# Nanobody variants against an HMA domain-containing protein

The target is an HMA domain-containing protein from Verrucomicrobiota.

Target sequence: MIEIEIYAAGVRNLEKILELDHELEAVPGLRYKVDSNHDIVYLDFDEPTLRIQEIRSIFRKIGLDPRVVGAVPDELNPKSKTQPLHLPS

Starting nanobody, numbered sequentially along the chain: QVQLVESGGALVQPGGSLRLSCAASGFTFSNSITRWYRQAPGKEREWVAAILSIGGPTTYEDSVKGRFTISRDDARNTVYLQMNSLKPEDTAVYYCAAVEFESPGGITFTSKLLHWGQGTQVTVSS

In silico complex, binder last:
């Protein structure tokens, strides 16, 4: 389970919520919640089906400026590591 | 027990009109997003239109804008899709689906929280 939190000023606007819903409804294994009090969207993935740049593009497509709250999970980052830099013995 | 039942699907000629209905029982539309989808033979399901119960904003897939109208009748607990200027490419099984949102604190969408109808067939052919 992969979780990310996006702040996007204006996402609580009801028309933006519908536009966001349209973009996200087709993404397999994605759950989302809009915190209509704080302009925050929580995304929860079963699998890393989108990269962080694709997630940002969704918000920009509907006219919003997304800001990740906290660190981008490695699973969503194109440069994520697939094994450690050194092996413990 | 939640049920959504679509109706109004028919065979019509190109240029014709139909109104689809999505009636709900065991479920209130007052805190929901209701969507219409369609699936043509050999194609993936596609989103068509949505309506948000709060405030009533609507949104549409580009290919149906100006031809289709989604609406809600609270007294009948029913969501409608009015389809005008129908084309052969509109031929599909049409589904309504609803997701409830939690209050207070936000709107929640997940595939596990969706309620789906059984579908109604629309065929546009001469």
């Amino acid at each position: 389970m992969i979780e990310i939190e996006i702040y996007a000023a204006g996402v609580r606007n009801l028309e933006k919520i519908l536009e966001l819903d349209h973009e996200l409804e087709a993404v397999p294994g994605l759950r989302y919640k809009v915190d209509s009090n704080h302009d925050i969207v929580y995304l929860d993935f079963d699998e890393p089906t989108l990269r962080i740049q694709e997630i940002r593009s969704i918000f920009r497509k509907i006219g919003l400026d997304p800001r990740v709250v906290g660190a981008v999970p490695d699973e969503l980052n194109p440069k994520s590591k697939t094994q450690p830099l050194h092996l413990p013995s | 027990q939640v049920q959504l039942v679509e109706s109004g699907g028919a065979l019509v000629q190109p240029g014709g009109s139909l109104r689809l209905s999505c009636a709900a029982s065991g479920f209130t539309f007052s805190n929901s997003i209701t969507r219409w989808y369609r699936q043509a033979p050999g194609k993936e399901r596609e989103w068509v239109a949505a309506i948000l119960s709060i405030g009533g904003p609507t949104t549409y897939e580009d290919s149906v804008k100006g031809r289709f109208t989604i609406s809600r009748d609270d007294a009948r607990n029913t969501v409608y899709l009015q389809m005008n200027s129908l084309k052969p490419e509109d031929t599909a099984v049409y589904y309504c689906a609803a997701v409830e949102f939690e209050s207070p604190g936000g709107i929640t969408f997940t595939s596990k929280l969706l309620h789906w109808g059984q579908g109604t067939q629309v065929t546009v052919s001469s």

All structures and binding changes described here are computed predictions, not laboratory measurements.

## Trial 1: F109L

The binder's Phe109, in CDR3, lies against target Tyr32 and shares a backbone hydrogen bond with it. With leucine, predicted affinity is about the same, so the starting design remains the running best. Leu109 loses the hydrogen bond but still meets Tyr32, suggesting that the aromatic ring is dispensable.

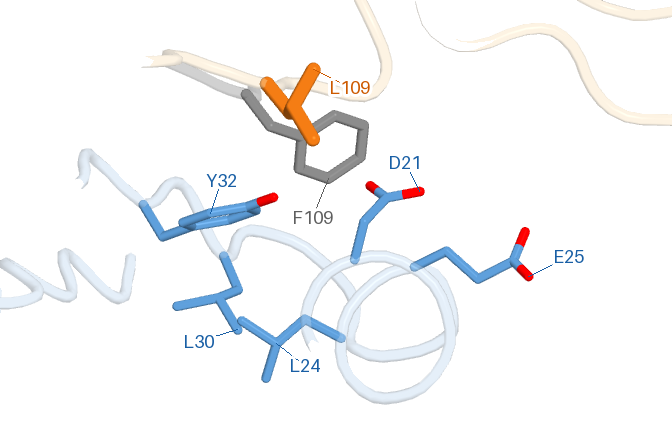
F109L, with the old side chain gray, the new one orange, and target Asp21, Leu24, Glu25, Leu30 and Tyr32 blue. Only one of the repeated predictions is pictured each time, with dashes for its possible hydrogen bonds; the text follows the consensus of the predictions, so the two can differ.

## Trial 2: R35W

Arg35 in CDR1 forms a salt bridge with target Asp21 and leans on Glu25. Tryptophan brings a large predicted loss. The variant has no reliable pose, probably because a bulky neutral ring cannot replace a positive charge facing this acidic helix.

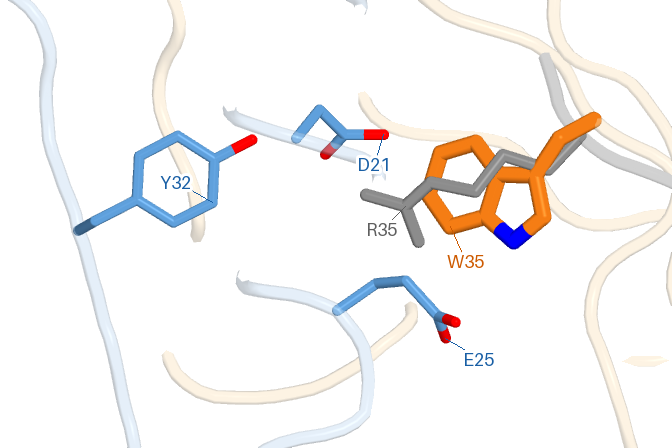
R35W laid onto the earlier design's pose, beside target Asp21, Glu25 and Tyr32.

## Trial 3: A50F

Ala50 in CDR2 only grazes target Leu18. Phenylalanine is strongly disfavored by the calculation. No dependable complex emerges, and the likeliest explanation is that there is too little room for a ring.

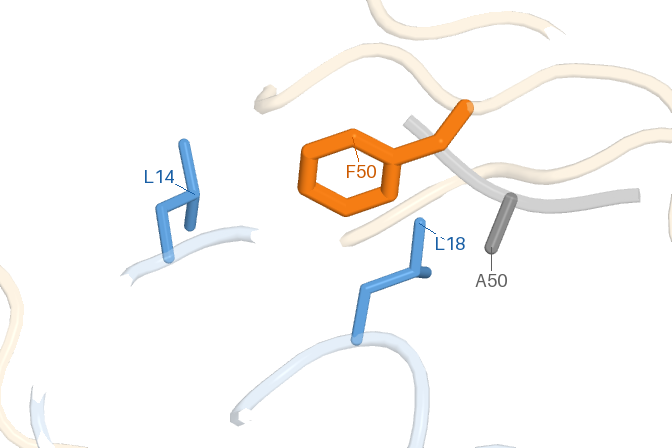
A50F near target Leu14 and Leu18.

## Trial 4: P57R

Pro57 in CDR2 rests on the target's helical residues Leu14, Glu15 and Leu18. The modelled interaction gets weaker with arginine. Its placement is uncertain, but a long charged side chain may suit the two leucines poorly, even with Glu15 nearby.

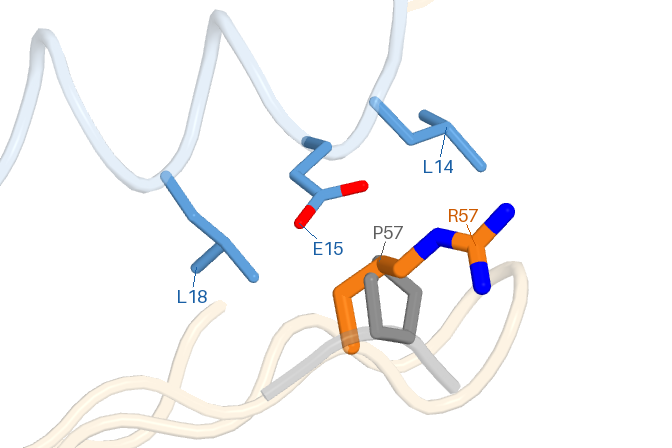
P57R beside target Leu14, Glu15 and Leu18.

## Trial 5: P57V

The same proline, against target Leu14, Glu15 and Leu18, now becomes valine. Predicted affinity hardly moves, and proline stays. Valine reaches all three residues, so another compact nonpolar side chain seems able to do the job.

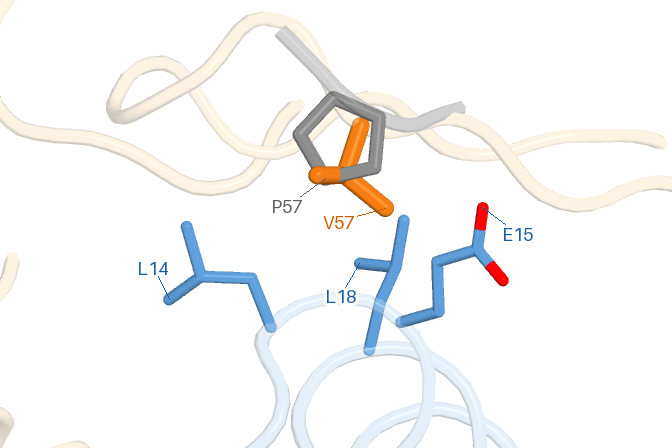
P57V beside target Leu14, Glu15 and Leu18.

## Trial 6: G105S

Gly105 in CDR3 brushes target Asp35, Ser36 and Asn37. The calculation is indifferent to serine, which is not carried forward. Ser105 makes no lasting contact with the target, consistent with a position at the rim of the interface.

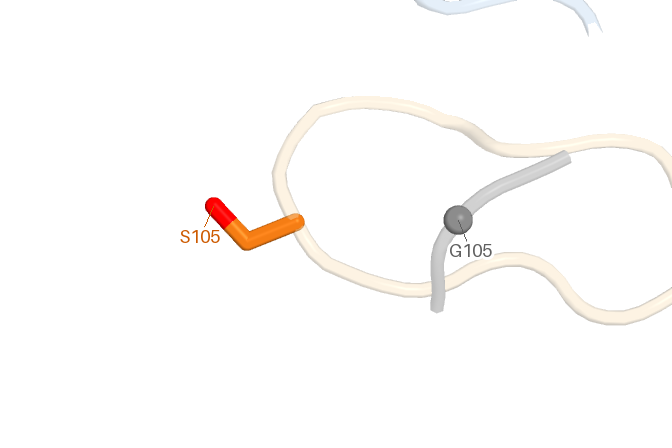
G105S, with the old binder laid onto the new pose and no target residue close enough to draw.

## Trial 7: E102A

Glu102 in CDR3 has no regular partner on the target. Trimming it to alanine leaves predicted affinity essentially unchanged, and glutamate stays. Alanine finds no partner either, so there is apparently little to lose in this pose.

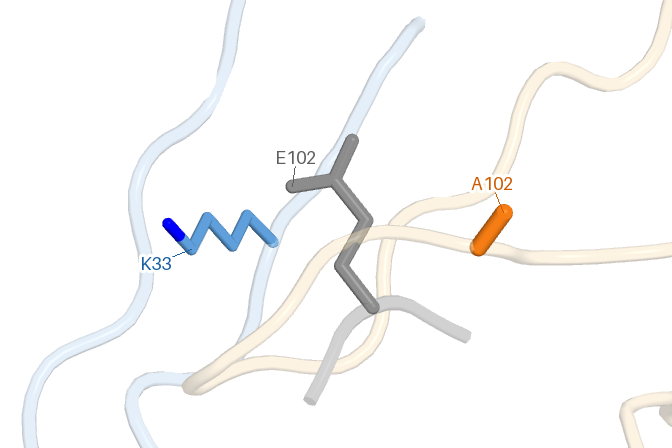
E102A near target Lys33.

## Trial 8: K112W

Lys112 in CDR3 also lacks a persistent target contact. Tryptophan gives a predicted gain, and this variant becomes the running best.

Trp112 lies against target Arg31 and Tyr32. Binder Glu102 gains a salt bridge to target Lys33, and binder Arg35 a hydrogen bond to Tyr32. Along the target helix, binder Leu52 trades Leu14 for Ile17, while binder Ile33 and Pro57 let go of Leu18. CDR3 also shifts register along the target strand: its Ser111 now pairs with Tyr32, and its Phe109 with Val34. The benefit could come from the new ring or from removing a positive charge near target Arg31 and Lys33.

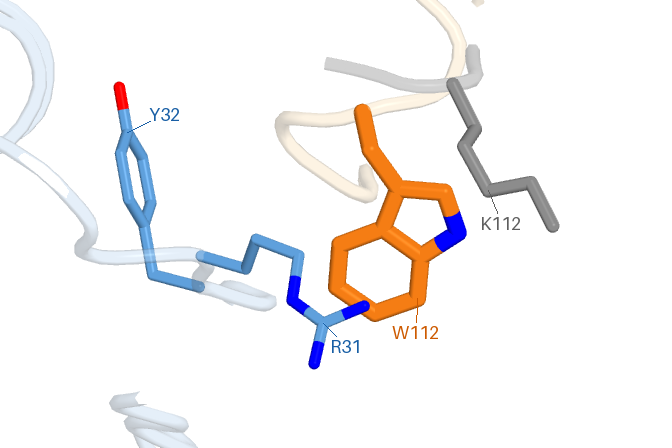
K112W, with the old binder laid onto the new pose, beside target Arg31 and Tyr32.

## Trial 9: R35Q

Binder Arg35 now engages target Tyr32 as well as Asp21 and Glu25. Predicted affinity is far lower with glutamine. The complex cannot be placed reliably, which suggests that a shorter, uncharged hydrogen-bond donor is no substitute for the salt bridge.

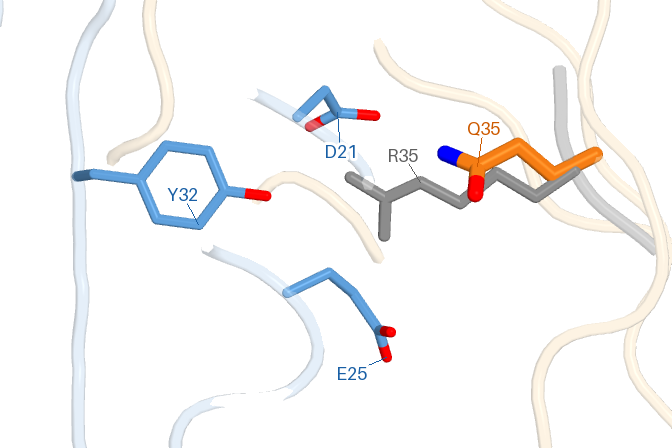
R35Q laid onto the earlier design's pose, beside target Asp21, Glu25 and Tyr32.

## Trial 10: A50I

Binder Ala50, just within reach of target Leu18, becomes isoleucine. The result is a large predicted loss. Ile50 does press against Leu18, while binder Leu52 moves from target Ile17 to Leu14. As with phenylalanine, added bulk probably disturbs how CDR2 sits on the helix.

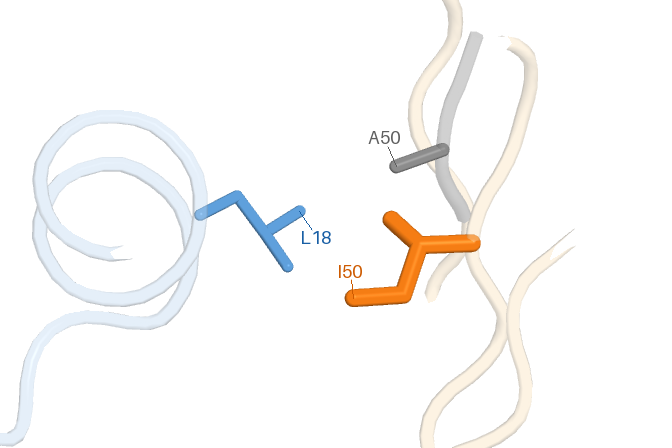
A50I beside target Leu18.

## Trial 11: W112A

This swap removes the binder's Trp112 ring from target Arg31 and Tyr32. The modelled interaction is about as strong as before, and the running best keeps tryptophan. Alanine only skims Arg31, so the gain in trial 8 may owe more to losing lysine than to adding the ring.

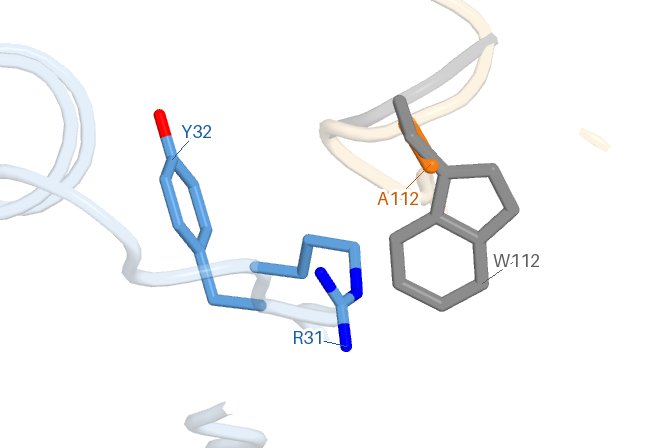
W112A beside target Arg31 and Tyr32.

## Trial 12: S111D

Ser111 in CDR3 sits against target Tyr32 and hydrogen-bonds to its backbone. Aspartate is disfavored by the calculation. Asp111 makes only glancing contact with target Gly29, Leu30 and Arg31, and the binder loses its links from Arg35 to Tyr32 and from Glu102 to Lys33. Binder Ile107 pairs with target Val34, as in the starting design, so serine probably helps hold the newer register.

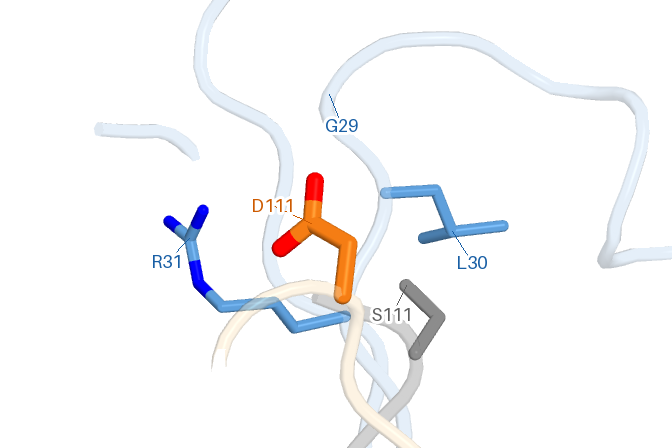
S111D, with the old binder laid onto the new pose, near target Gly29, Leu30 and Arg31.

## Trial 13: P57L

In the running best, Pro57 contacts target Leu14 and Glu15. Leucine produces no clear predicted change and is not kept. It holds both contacts, fitting the tolerance for nonpolar residues seen with valine. Changes elsewhere may balance out: among them, binder Gly106 gains a hydrogen bond to target Asn37, while binder Glu102 loses its salt bridge.

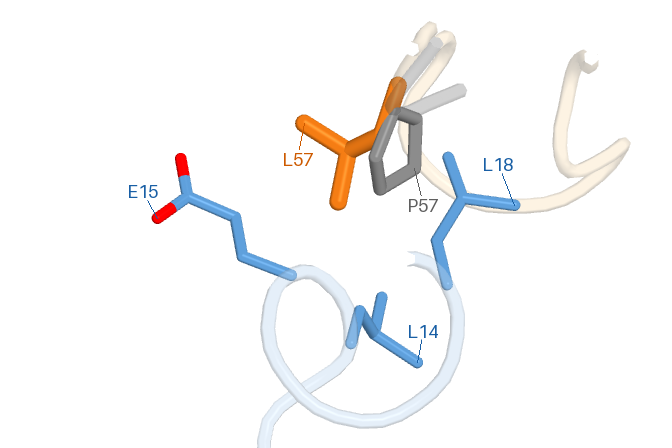
P57L beside target Leu14, Glu15 and Leu18.

## Trial 14: F109L

With Trp112 present, binder Phe109 touches target Ile17, Asp21 and Val34, pairing with the Val34 backbone. Predicted affinity is higher with leucine, and the swap joins K112W in the running best.

Leu109 gives up Ile17 but keeps the rest. Binder Ile33 and Pro57 regain target Leu18, and binder Leu52 regains Leu14, although the binder's Ile54, Glu102 and Thr108 lose their links to Leu14, Lys33 and Asp35, respectively. A smaller side chain may let the helix settle against the binder. The same swap is neutral in trial 1, plausibly because position 109 faces different neighbors in that register.

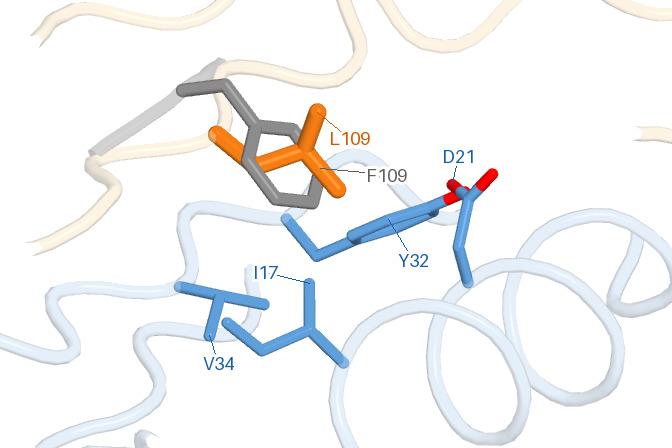
F109L among target Ile17, Asp21, Tyr32 and Val34.

## Trial 15: R35Y

Binder Arg35 still bridges to target Asp21 and touches Glu25. With tyrosine, the modelled interaction gets much weaker. Like tryptophan and glutamine, it yields no trustworthy pose, pointing to the lost positive charge as the shared cause.

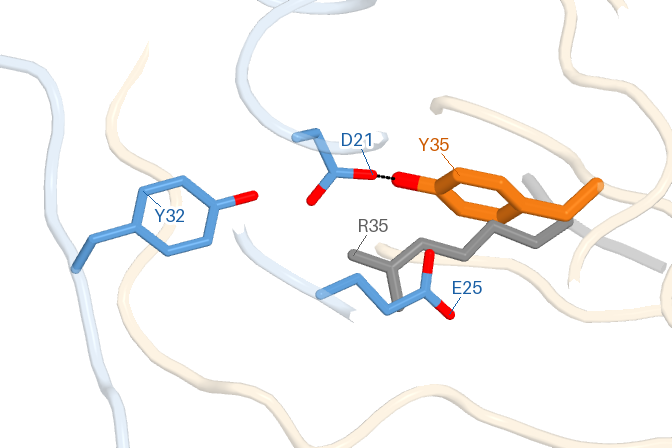
R35Y beside target Asp21, Glu25 and Tyr32.

## Trial 16: L109Q

Binder Leu109 nestles against target Asp21 and Val34 and pairs with the latter's backbone. Glutamine causes a large predicted loss. The binding mode becomes uncertain, and since the two side chains are similar in size, polarity is the likely problem.

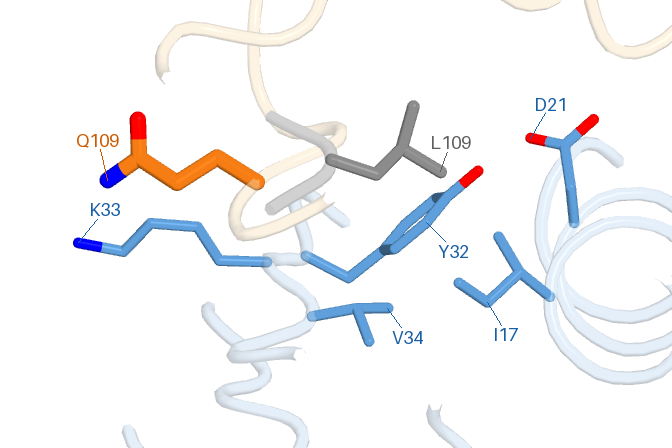
L109Q among target Ile17, Asp21, Tyr32, Lys33 and Val34.

## Trial 17: I107L

Ile107 in CDR3 touches target Leu14 and Ile17, and its backbone hydrogen-bonds to Ser36. Leucine is favored by the calculation and enters the running best. It keeps the Ser36 bonds but loses those hydrophobic contacts, while binder Glu102 recovers its salt bridge to target Lys33 and binder Thr108 meets Asp35. Moving the side-chain branch away from the backbone may help the loop fit along the strand.

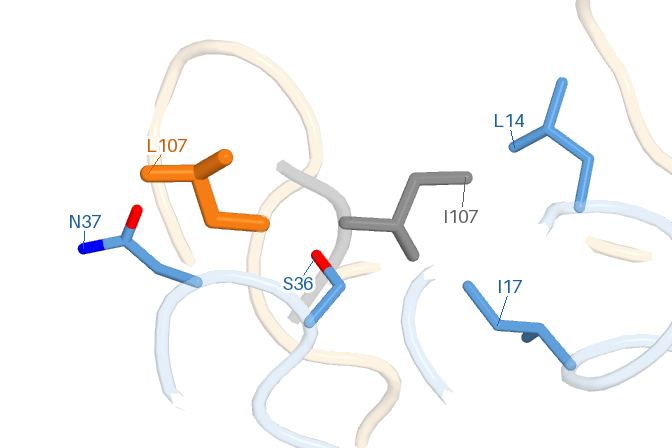
I107L near target Leu14, Ile17, Ser36 and Asn37.

## Trial 18: E102Y

Binder Glu102, now salt-bridged to target Lys33, becomes tyrosine. Predicted affinity is much lower. Tyr102 finds no stable partner, and binder Thr108 and Thr110 lose contact with target Asp35 and Lys33, respectively, though binder Leu109 picks up Tyr32. Alanine in trial 7 has no bridge to break, which may explain the contrast. Yet trials 13 and 14 lose the bridge without a net penalty, so tyrosine's bulk may also matter.

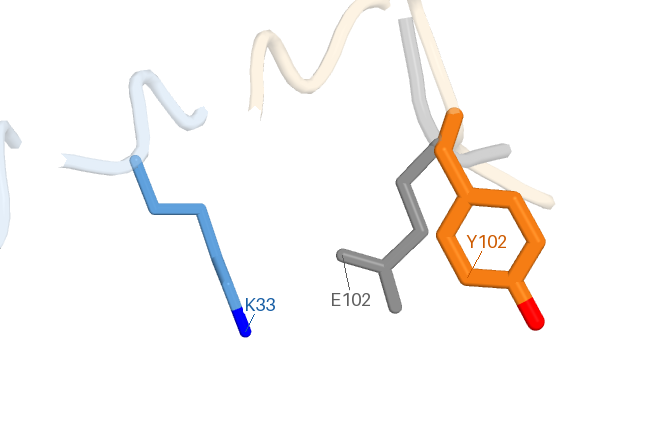
E102Y near target Lys33.

## Trial 19: G106T

Gly106 in CDR3 makes light contact with target Ser36. Threonine gives a predicted loss, leaving the running best in place. Thr106 grazes target Asn37, binder Leu52 gains target Leu18, and binder Thr110 loses Lys33. These contacts do not clearly explain the result, but the loop may need glycine's flexibility.

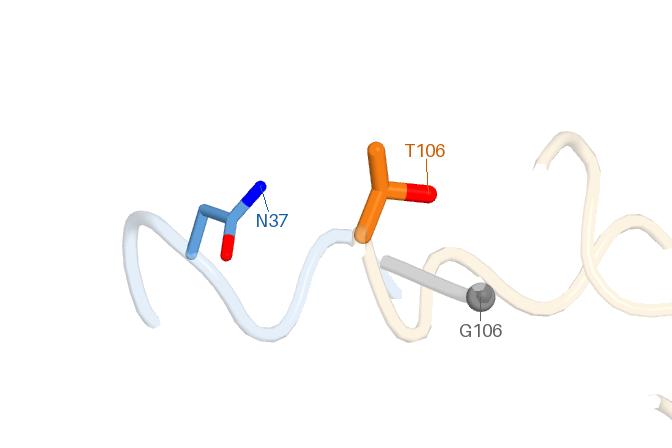
G106T near target Asn37.

## The final design

The overall best is the trial 17 design, carrying I107L, F109L and K112W. It shows a large predicted gain over the start, and its interface is modelled with confidence.

Final sequence: QVQLVESGGALVQPGGSLRLSCAASGFTFSNSITRWYRQAPGKEREWVAAILSIGGPTTYEDSVKGRFTISRDDARNTVYLQMNSLKPEDTAVYYCAAVEFESPGGLTLTSWLLHWGQGTQVTVSS

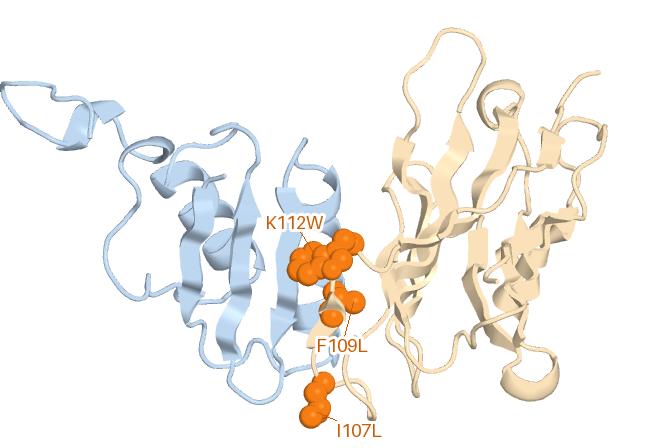
The final complex, with the target pale blue, the binder pale orange and the side chains that differ from the start as orange spheres.

## What this target wants from a binder

On the target helix, the predictions favor arginine at binder position 35, facing Asp21 and Glu25. Around it, the binder's Ile33, Leu52, Pro57 and Thr59 cover the Leu14 and Leu18 patch, while framework Tyr37 and Trp47 meet target Glu25 and His22. Binder position 50 does best as a small alanine, and position 57 accepts proline, valine or leucine.

Along the target strand and adjoining loop, they favor CDR3 backbone pairing from Ser111, Leu109 and Leu107 to target Tyr32, Val34 and Ser36, respectively. In that register, leucine is preferred at 107 and 109, glycine at 106, and glutamate at 102, opposite target Lys33. At 112, tryptophan and alanine serve about equally, and lysine less well.

The calculations argue against neutral replacements for binder Arg35, bulk at 50, arginine at 57, tyrosine at 102, threonine at 106, polar glutamine at 109 and aspartate at 111.